# Mutating a minibinder against YbgC

The target is the bacterial acyl-CoA thioester hydrolase YbgC.

Target sequence: MPKSDFQFLHRLRVRWSEADMQGIVFNGHYLTYADVALTEYWRAIGYPYPSSIERLGVDWLVVKATLEYHAPARYDDELEIGVRVGRVGNSSIRFLLEMYRGETHLIDGEIIYVTVDPSTHAPVRVPQALRQAFGLPEGPTLPPPT

Starting binder sequence: SFFSEEELILALGIFMGDTPGLSAEEIYERYRKDFEVVYEEDDGKKKITIVNKDLFELVADEYDEEDQ

A model of the two together, with the target as the first chain:
């Protein structure tokens, strides 16, 4: 999807400690970048983590993280990280991420969460409040096209 | 390896809140038991997948059909 189609972009600058002697970002930091961008996405839609757990009565735990590496980031790059909801199941939420340097597409990402009871970690239905906050593209019952 | 030891600990931190008092070796043993880490390379494209195995079983059927 083009960068201009993301309604949410998080911007961060690659720091010296995150890159090797050639200035290339160590691969593990991209997961940290994805986590930071998701943290800011949750905040932007009104559900900052972890303070929103008590308000919603649910927690959300990472089930799966996938990154696909197309090109490296370098020290002092300004990255733009698009985040969108791809699918909301009964108790799961699939986020899709893309990381850019300018118009150069560096990384694709997928993070899947499960919504759970905070005390038992048993899966629970994704609350209606979250479904509304995600702004489901084709209504509450249709899967997103991908 | 695709991740250094330090990078792997950071990456797996997004899955776990708290590992106080564990050595790096204990962290790796726990993560190897509870997580699946898969590296794939296809036509020069590098892909890493990290899965919490028990949690994934709870939701896996919600995604296989819809991601085709």
């Amino acid at each position: 999807m083009p960068k201009s189609d993301f309604q949410f972009l998080h911007r961060l600058r690659v720091r010296w400690s995150e890159a090797d002697m050639q200035g290339i970002v160590f691969n593990g930091h991209y997961l940290t970048y994805a986590d930071v961008a998701l943290t800011e996405y949750w905040r932007a839609i009104g559900y900052p983590y972890p303070s929103s757990i008590e308000r919603l009565g649910v927690d959300w735990l990472v089930v799966k993280a996938t990154l696909e590496y197309h090109a490296p980031a370098r020290y002092d790059d300004e990255l733009e990280i698009g985040v969108r909801v791809g699918r909301v199941g009964n108790s799961s939420i699939r986020f899709l991420l893309e990381m850019y340097r300018g118009e150069t597409h560096l990384i694709d990402g997928e993070i899947i969460y499960v919504t759970v009871d905070p005390s038992t970690h048993a899966p629970v239905r994704v609350p209606q409040a979250l479904r509304q906050a995600f702004g489901l593209p084709e209504g509450p019952t249709l899967p997103p096209p991908t | 390896s695709f991740f250094s030891e330090e990078e792997l600990i950071l990456a797996l931190g997004i899955f776990m809140g708290d590992t106080p008092g564990l050595s790096a070796e204990e962290i790796y043993e726990r993560y190897r038991k509870d997580f699946e880490v898969v590296y794939e390379e296809d036509d020069g494209k590098k892909k890493i997948t990290i899965v919490n195995k028990d949690l994934f079983e709870l939701v896996a059927d919600e995604y296989d059909e819809e991601d085709q």

All structures and binding outcomes here are computed, and none has been measured.

## 1. Glu62Leu

Glu62Leu, in the binder's third helix, leaves predicted binding about the same as the starting design, our first reference. Glutamate hydrogen-bonds to target Ser92 and the Asn90 backbone, whereas leucine only grazes Asn90 and Ser91. Those bonds appear dispensable.

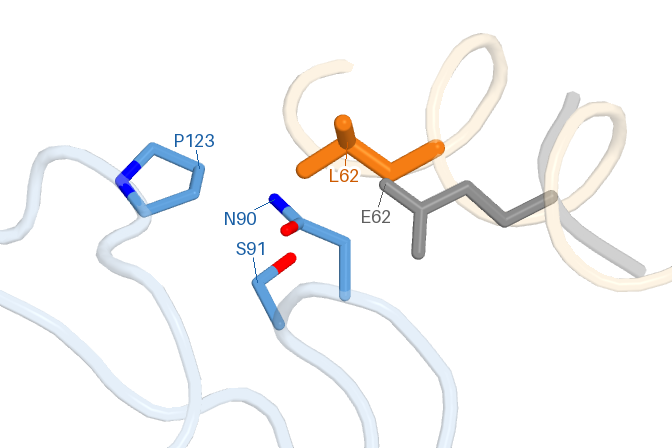
Glu62Leu near target Asn90, Ser91 and Pro123, with the old binder overlaid on the new pose, the old side chain gray, the new one orange and target residues blue. Here and below, any dashes link polar atoms that lie close in one sampled model; the text follows the consensus of the predictions, so the two can differ.

## 2. Lys45Val

Lys45Val, in the binder's second strand, makes little difference to predicted binding. A hydrogen bond to target His70 gives way to packing against Glu68 and His70, apparently an even trade.

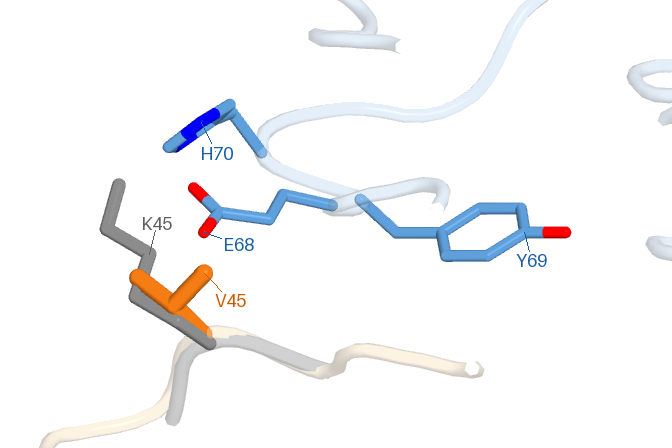
Lys45Val beside target Glu68, Tyr69 and His70.

## 3. Tyr63Glu

The Tyr63Glu mutant is expected to bind about as well as the reference. In the third helix, tyrosine hydrogen-bonds to target Ser92 and rests against Arg94 and Ile112. Glutamate instead forms a salt bridge with Arg94, which may make up for the missing ring.

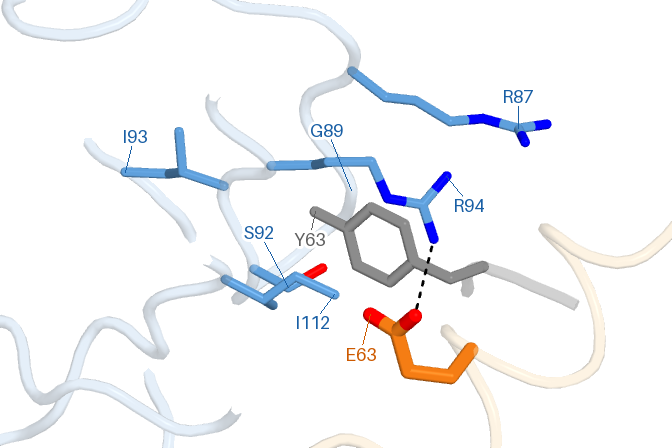
Tyr63Glu with target Ser92, Arg94, Ile112 and neighbors.

## 4. Lys46Glu

Lys46Glu is predicted to be neutral. Both residues pair this binder strand with target Tyr69 through the backbone and lie against that tyrosine, so the side chain's charge seems unimportant.

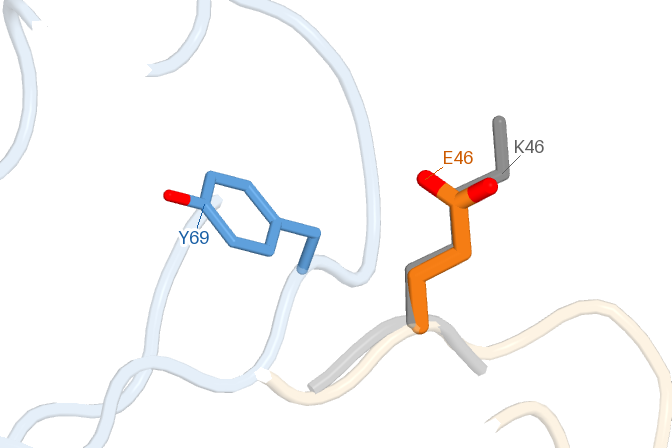
Lys46Glu next to target Tyr69.

## 5. Phe15Ile

With Phe15Ile, in the first helix, predicted binding holds steady. Isoleucine keeps the contact with target Val62 and also reaches Ala65, suggesting that this hydrophobic spot does not require a ring.

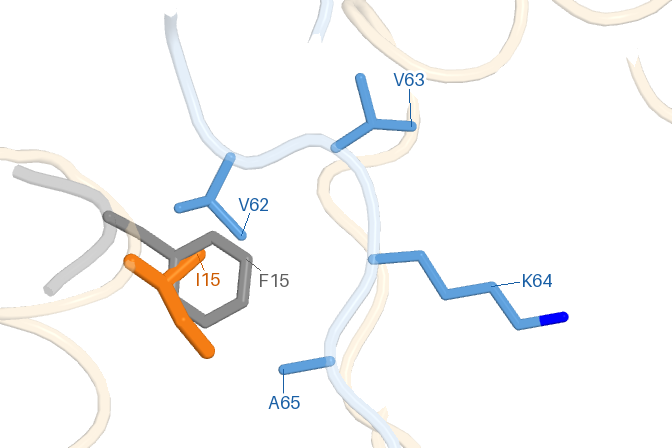
Phe15Ile along target Val62 to Ala65.

## 6. Leu10Tyr

Leu10Tyr, also in the first helix, has no appreciable predicted effect. Neither side chain touches the target consistently, which probably explains the tolerance.

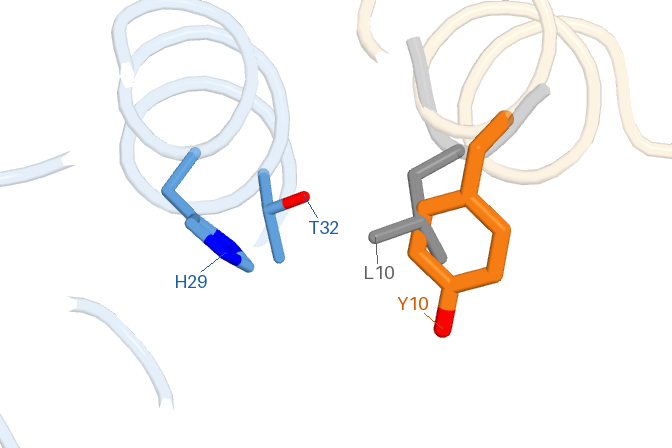
Leu10Tyr near target His29 and Thr32.

## 7. Asn52Tyr

Asn52Tyr is predicted to strengthen binding, and this mutant becomes the reference. The position, in the second strand, keeps its backbone hydrogen bond to target Val63, and tyrosine now also packs against that valine. Covering a nonpolar residue beside the strand pairing plausibly helps.

Other contacts shift too. Binder Ile14, Phe15 and Leu55 gain target Leu31, Val63 and Pro123 respectively, while binder Ala11, Leu55 and Val59 lose Leu31, Val114 and Val63.

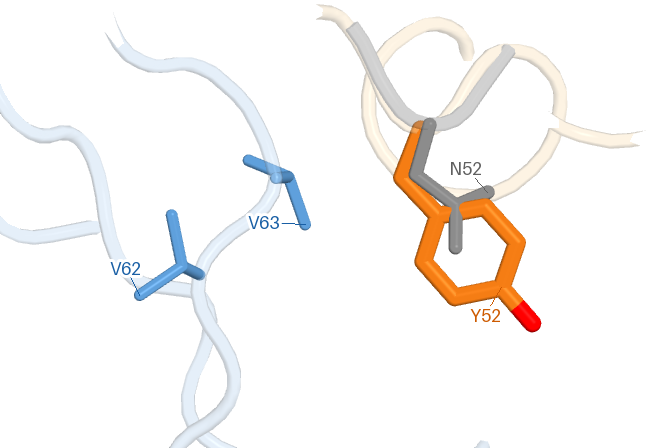
Asn52Tyr beside target Val62 and Val63.

## 8. Ile14Asn

Adding Ile14Asn to the new reference gives a poorer predicted binder. Isoleucine, in the first helix, sits against target Leu31 and Asp35, but asparagine finds no lasting partner. Binder Glu7 also loses its hydrogen bonds to the target's Asn27 and Gly28 backbone, so the hydrophobic side chain may help seat the whole helix.

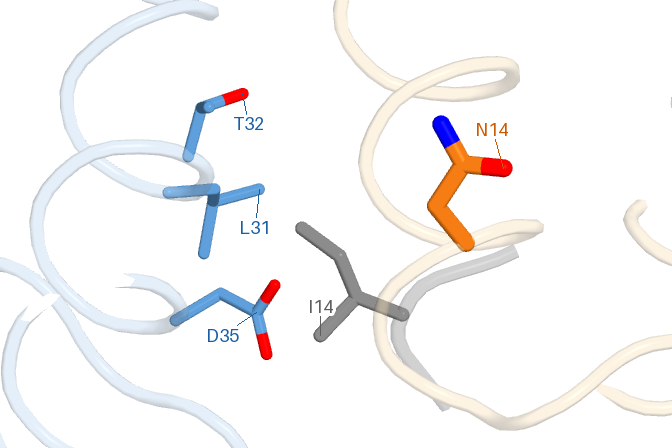
Ile14Asn facing target Leu31, Thr32 and Asp35.

## 9. Phe3Lys

Phe3Lys, in the N-terminal loop, is predicted to diminish binding sharply. Phenylalanine covers target Asn27 and Gly28, while lysine makes no stable contact. Binder Phe2 also leaves target Tyr69, and binder Glu7 loses its bond to Gly28. A flat ring likely suits the backbone exposed at a glycine better than a flexible, charged chain does.

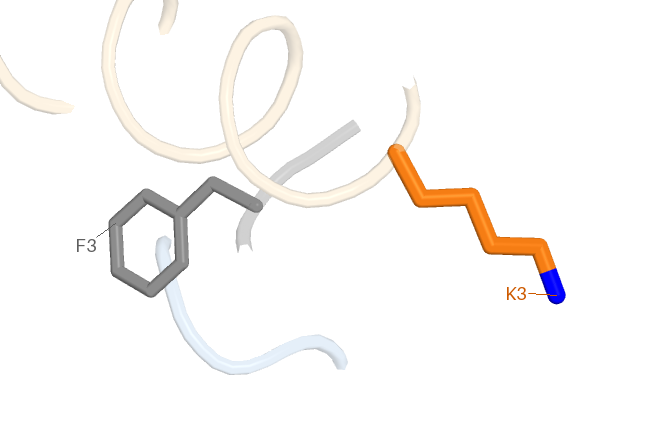
Phe3Lys, with the old binder overlaid on the new pose and no target residue close enough to draw.

## 10. Glu7Asp

Predicted binding is essentially unchanged by Glu7Asp in the first helix. Glutamate hydrogen-bonds to the backbone of target Asn27 and Gly28. The shorter aspartate keeps the Gly28 bond and still touches Asn27, which seems to suffice.

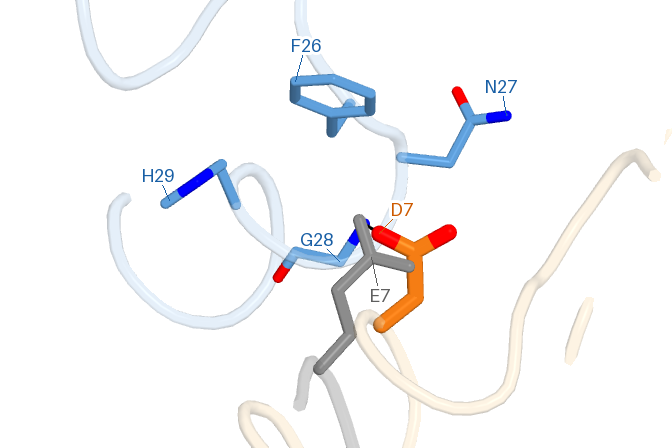
Glu7Asp beside target Phe26 to His29.

## 11. Phe2Ile

The Phe2Ile mutant is expected to be a weaker binder. This loop position keeps its backbone hydrogen bond and packing with target Asn27 but no longer reaches Tyr69. The lost contact between aromatic residues is the likely cost.

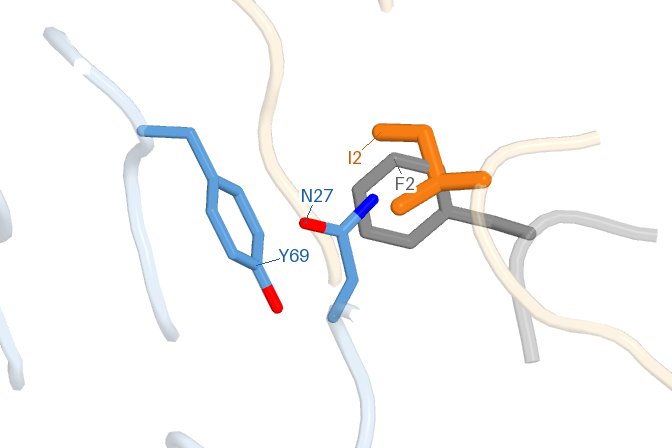
Phe2Ile with target Asn27 and Tyr69.

## 12. Phe15Met

The Phe15Met mutant is predicted to bind much more tightly and becomes the reference, retaining Tyr52. Phenylalanine lies along target Val62 to Ala65. Methionine gives up Ala65 but adds a backbone-to-backbone hydrogen bond with Val62, and binder Ile14 gains target Thr32.

A flexible, unbranched side chain may let the helix settle closer to the target strand. Branched isoleucine brought no such benefit, though it was tested before Tyr52 was present.

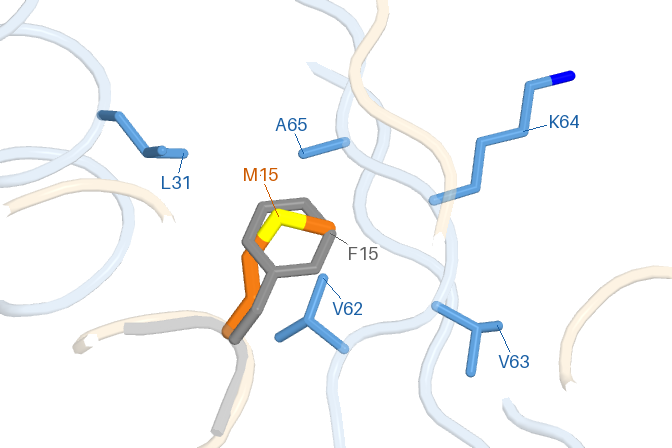
Phe15Met with target Leu31 and Val62 to Ala65.

## 13. Lys47Arg

Against this reference, Lys47Arg leaves predicted binding level. The strand residue still touches target Thr66 and adds a salt bridge with Glu68. Such pairs often yield little because both charges must shed water.

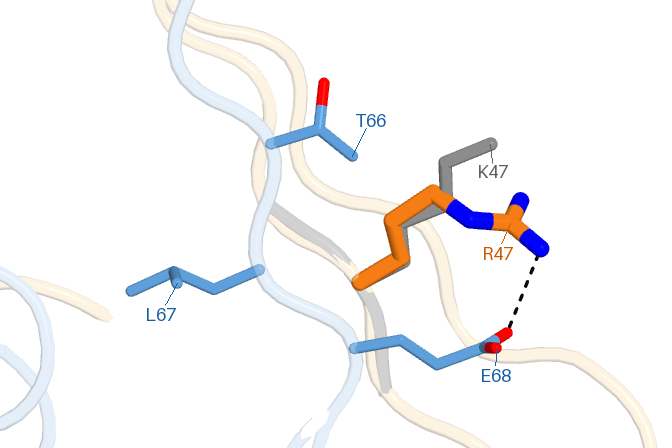
Lys47Arg beside target Thr66, Leu67 and Glu68.

## 14. Ile48Thr

Ile48Thr is predicted to weaken binding. Threonine preserves the strand pairing with target Leu67 and the contact with Tyr69, even adding a hydrogen bond to the latter. However, binder Phe2 and Glu7 lose their hydrogen bonds to target Asn27. The larger, nonpolar isoleucine may better support the binder's N-terminal region.

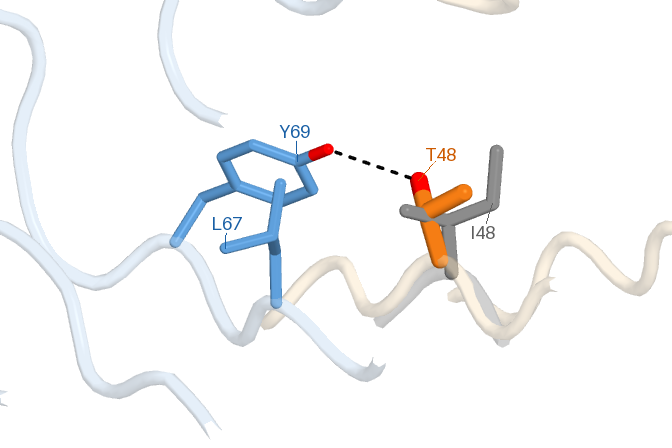
Ile48Thr with target Leu67 and Tyr69.

## 15. Lys46Pro

Lys46Pro yields a far poorer predicted binder. The backbone bond to target Tyr69 survives, but binder Phe2 loses its packing with target Asn27 and Tyr69, and binder Phe3 leaves Gly28. Since glutamate was tolerated here, the likely cause is proline's rigid backbone and missing amide hydrogen, which suit strands poorly.

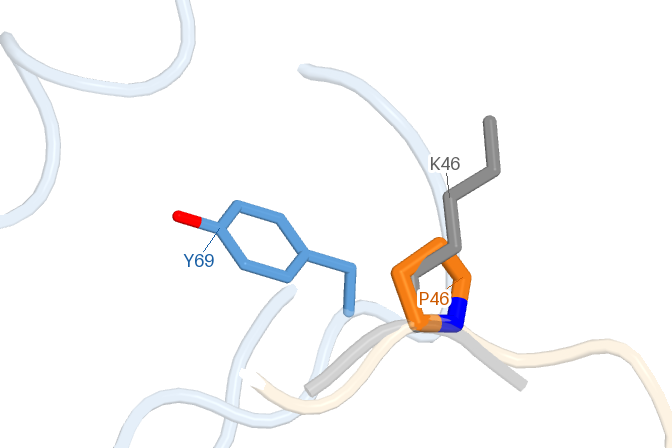
Lys46Pro next to target Tyr69.

## 16. Asp67Glu

Asp67Glu, in the C-terminal loop, hardly alters predicted binding. Aspartate forms a salt bridge with target Arg94, whereas glutamate only brushes Arg87 and Arg94. Negative charge near these arginines may be enough without a close pair.

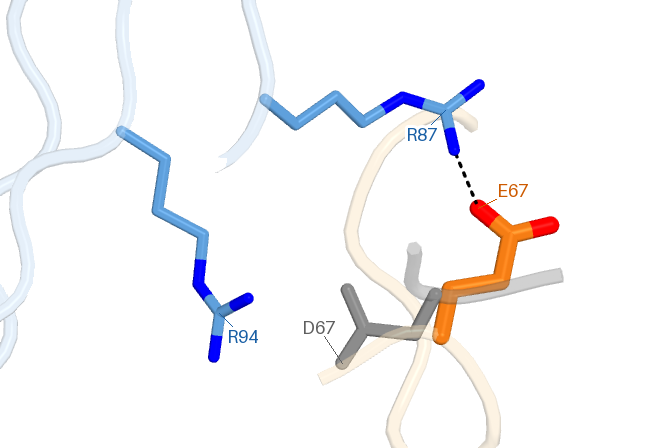
Asp67Glu near target Arg87 and Arg94.

## 17. Leu55Met

Leu55Met, in the third helix, is predicted to weaken binding greatly. Methionine keeps leucine's contacts with target Val63 and Pro123 and extends to Val114 and His121. Yet binder Met15 loses its backbone bond to target Val62, and binder Asp18 loses its hydrogen bond and packing with target Tyr49. The longer side chain may shift the binder at the expense of these contacts.

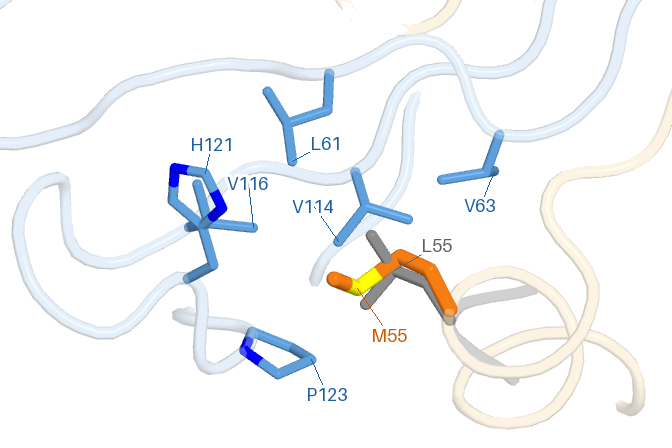
Leu55Met among target Val63, Val114, His121, Pro123 and neighbors.

## 18. Asp67Asn

The Asp67Asn mutant is expected to be a much weaker binder. The salt bridge with target Arg94 fades to a glancing contact, and binder Met15 and Asp18 again lose their bonds to target Val62 and Tyr49. Glutamate also lacked the bridge but was tolerated, so the missing charge is the likelier cause. The local contacts do not explain the distant losses.

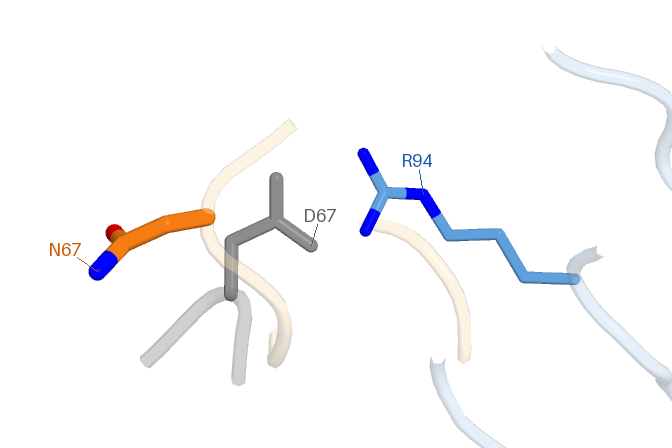
Asp67Asn near target Arg94.

## The final design and what YbgC wants

The best design is mutant 12, carrying Asn52Tyr and Phe15Met. It is a far better predicted binder than the start, with a confidently modelled interface.

Final binder sequence: SFFSEEELILALGIMMGDTPGLSAEEIYERYRKDFEVVYEEDDGKKKITIVYKDLFELVADEYDEEDQ

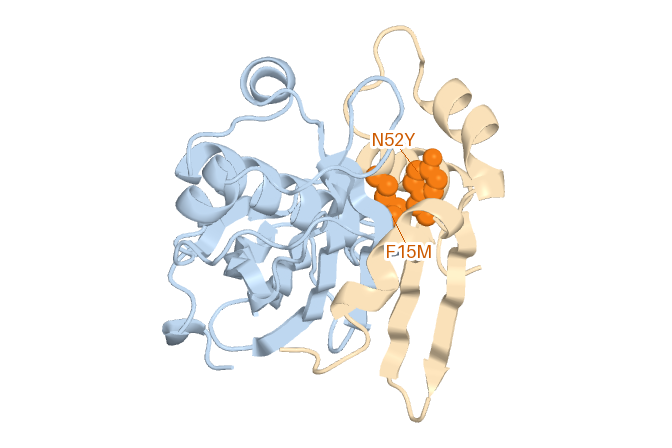
The final complex, with the target pale blue, the binder pale orange and the side chains changed from the start as orange spheres.

The predictions favor a binder strand whose positions 46, 48, 50 and 52 pair through the backbone with target Tyr69, Leu67, Ala65 and Val63. Around it, they favor hydrophobic side chains of the right shape: binder Tyr52 and Leu55 against target Val63, flexible Met15 at Val62, Ile14 on Leu31, and Ile48 beside Tyr69. Aromatic rings at binder positions 2 and 3 suit the surface formed by target Asn27, Gly28 and Tyr69, and an acidic residue at 67 suits Arg94.

Binder positions 7, 10, 45, 47, 62 and 63 each tolerate the replacement tried. The predictions argue against proline at 46, polar or charged replacements at 3, 14 and 48, losing the ring at 2, methionine at 55 and removing the charge at 67. Extra local contacts are no guarantee of tighter predicted binding, especially when hydrogen bonds are lost elsewhere.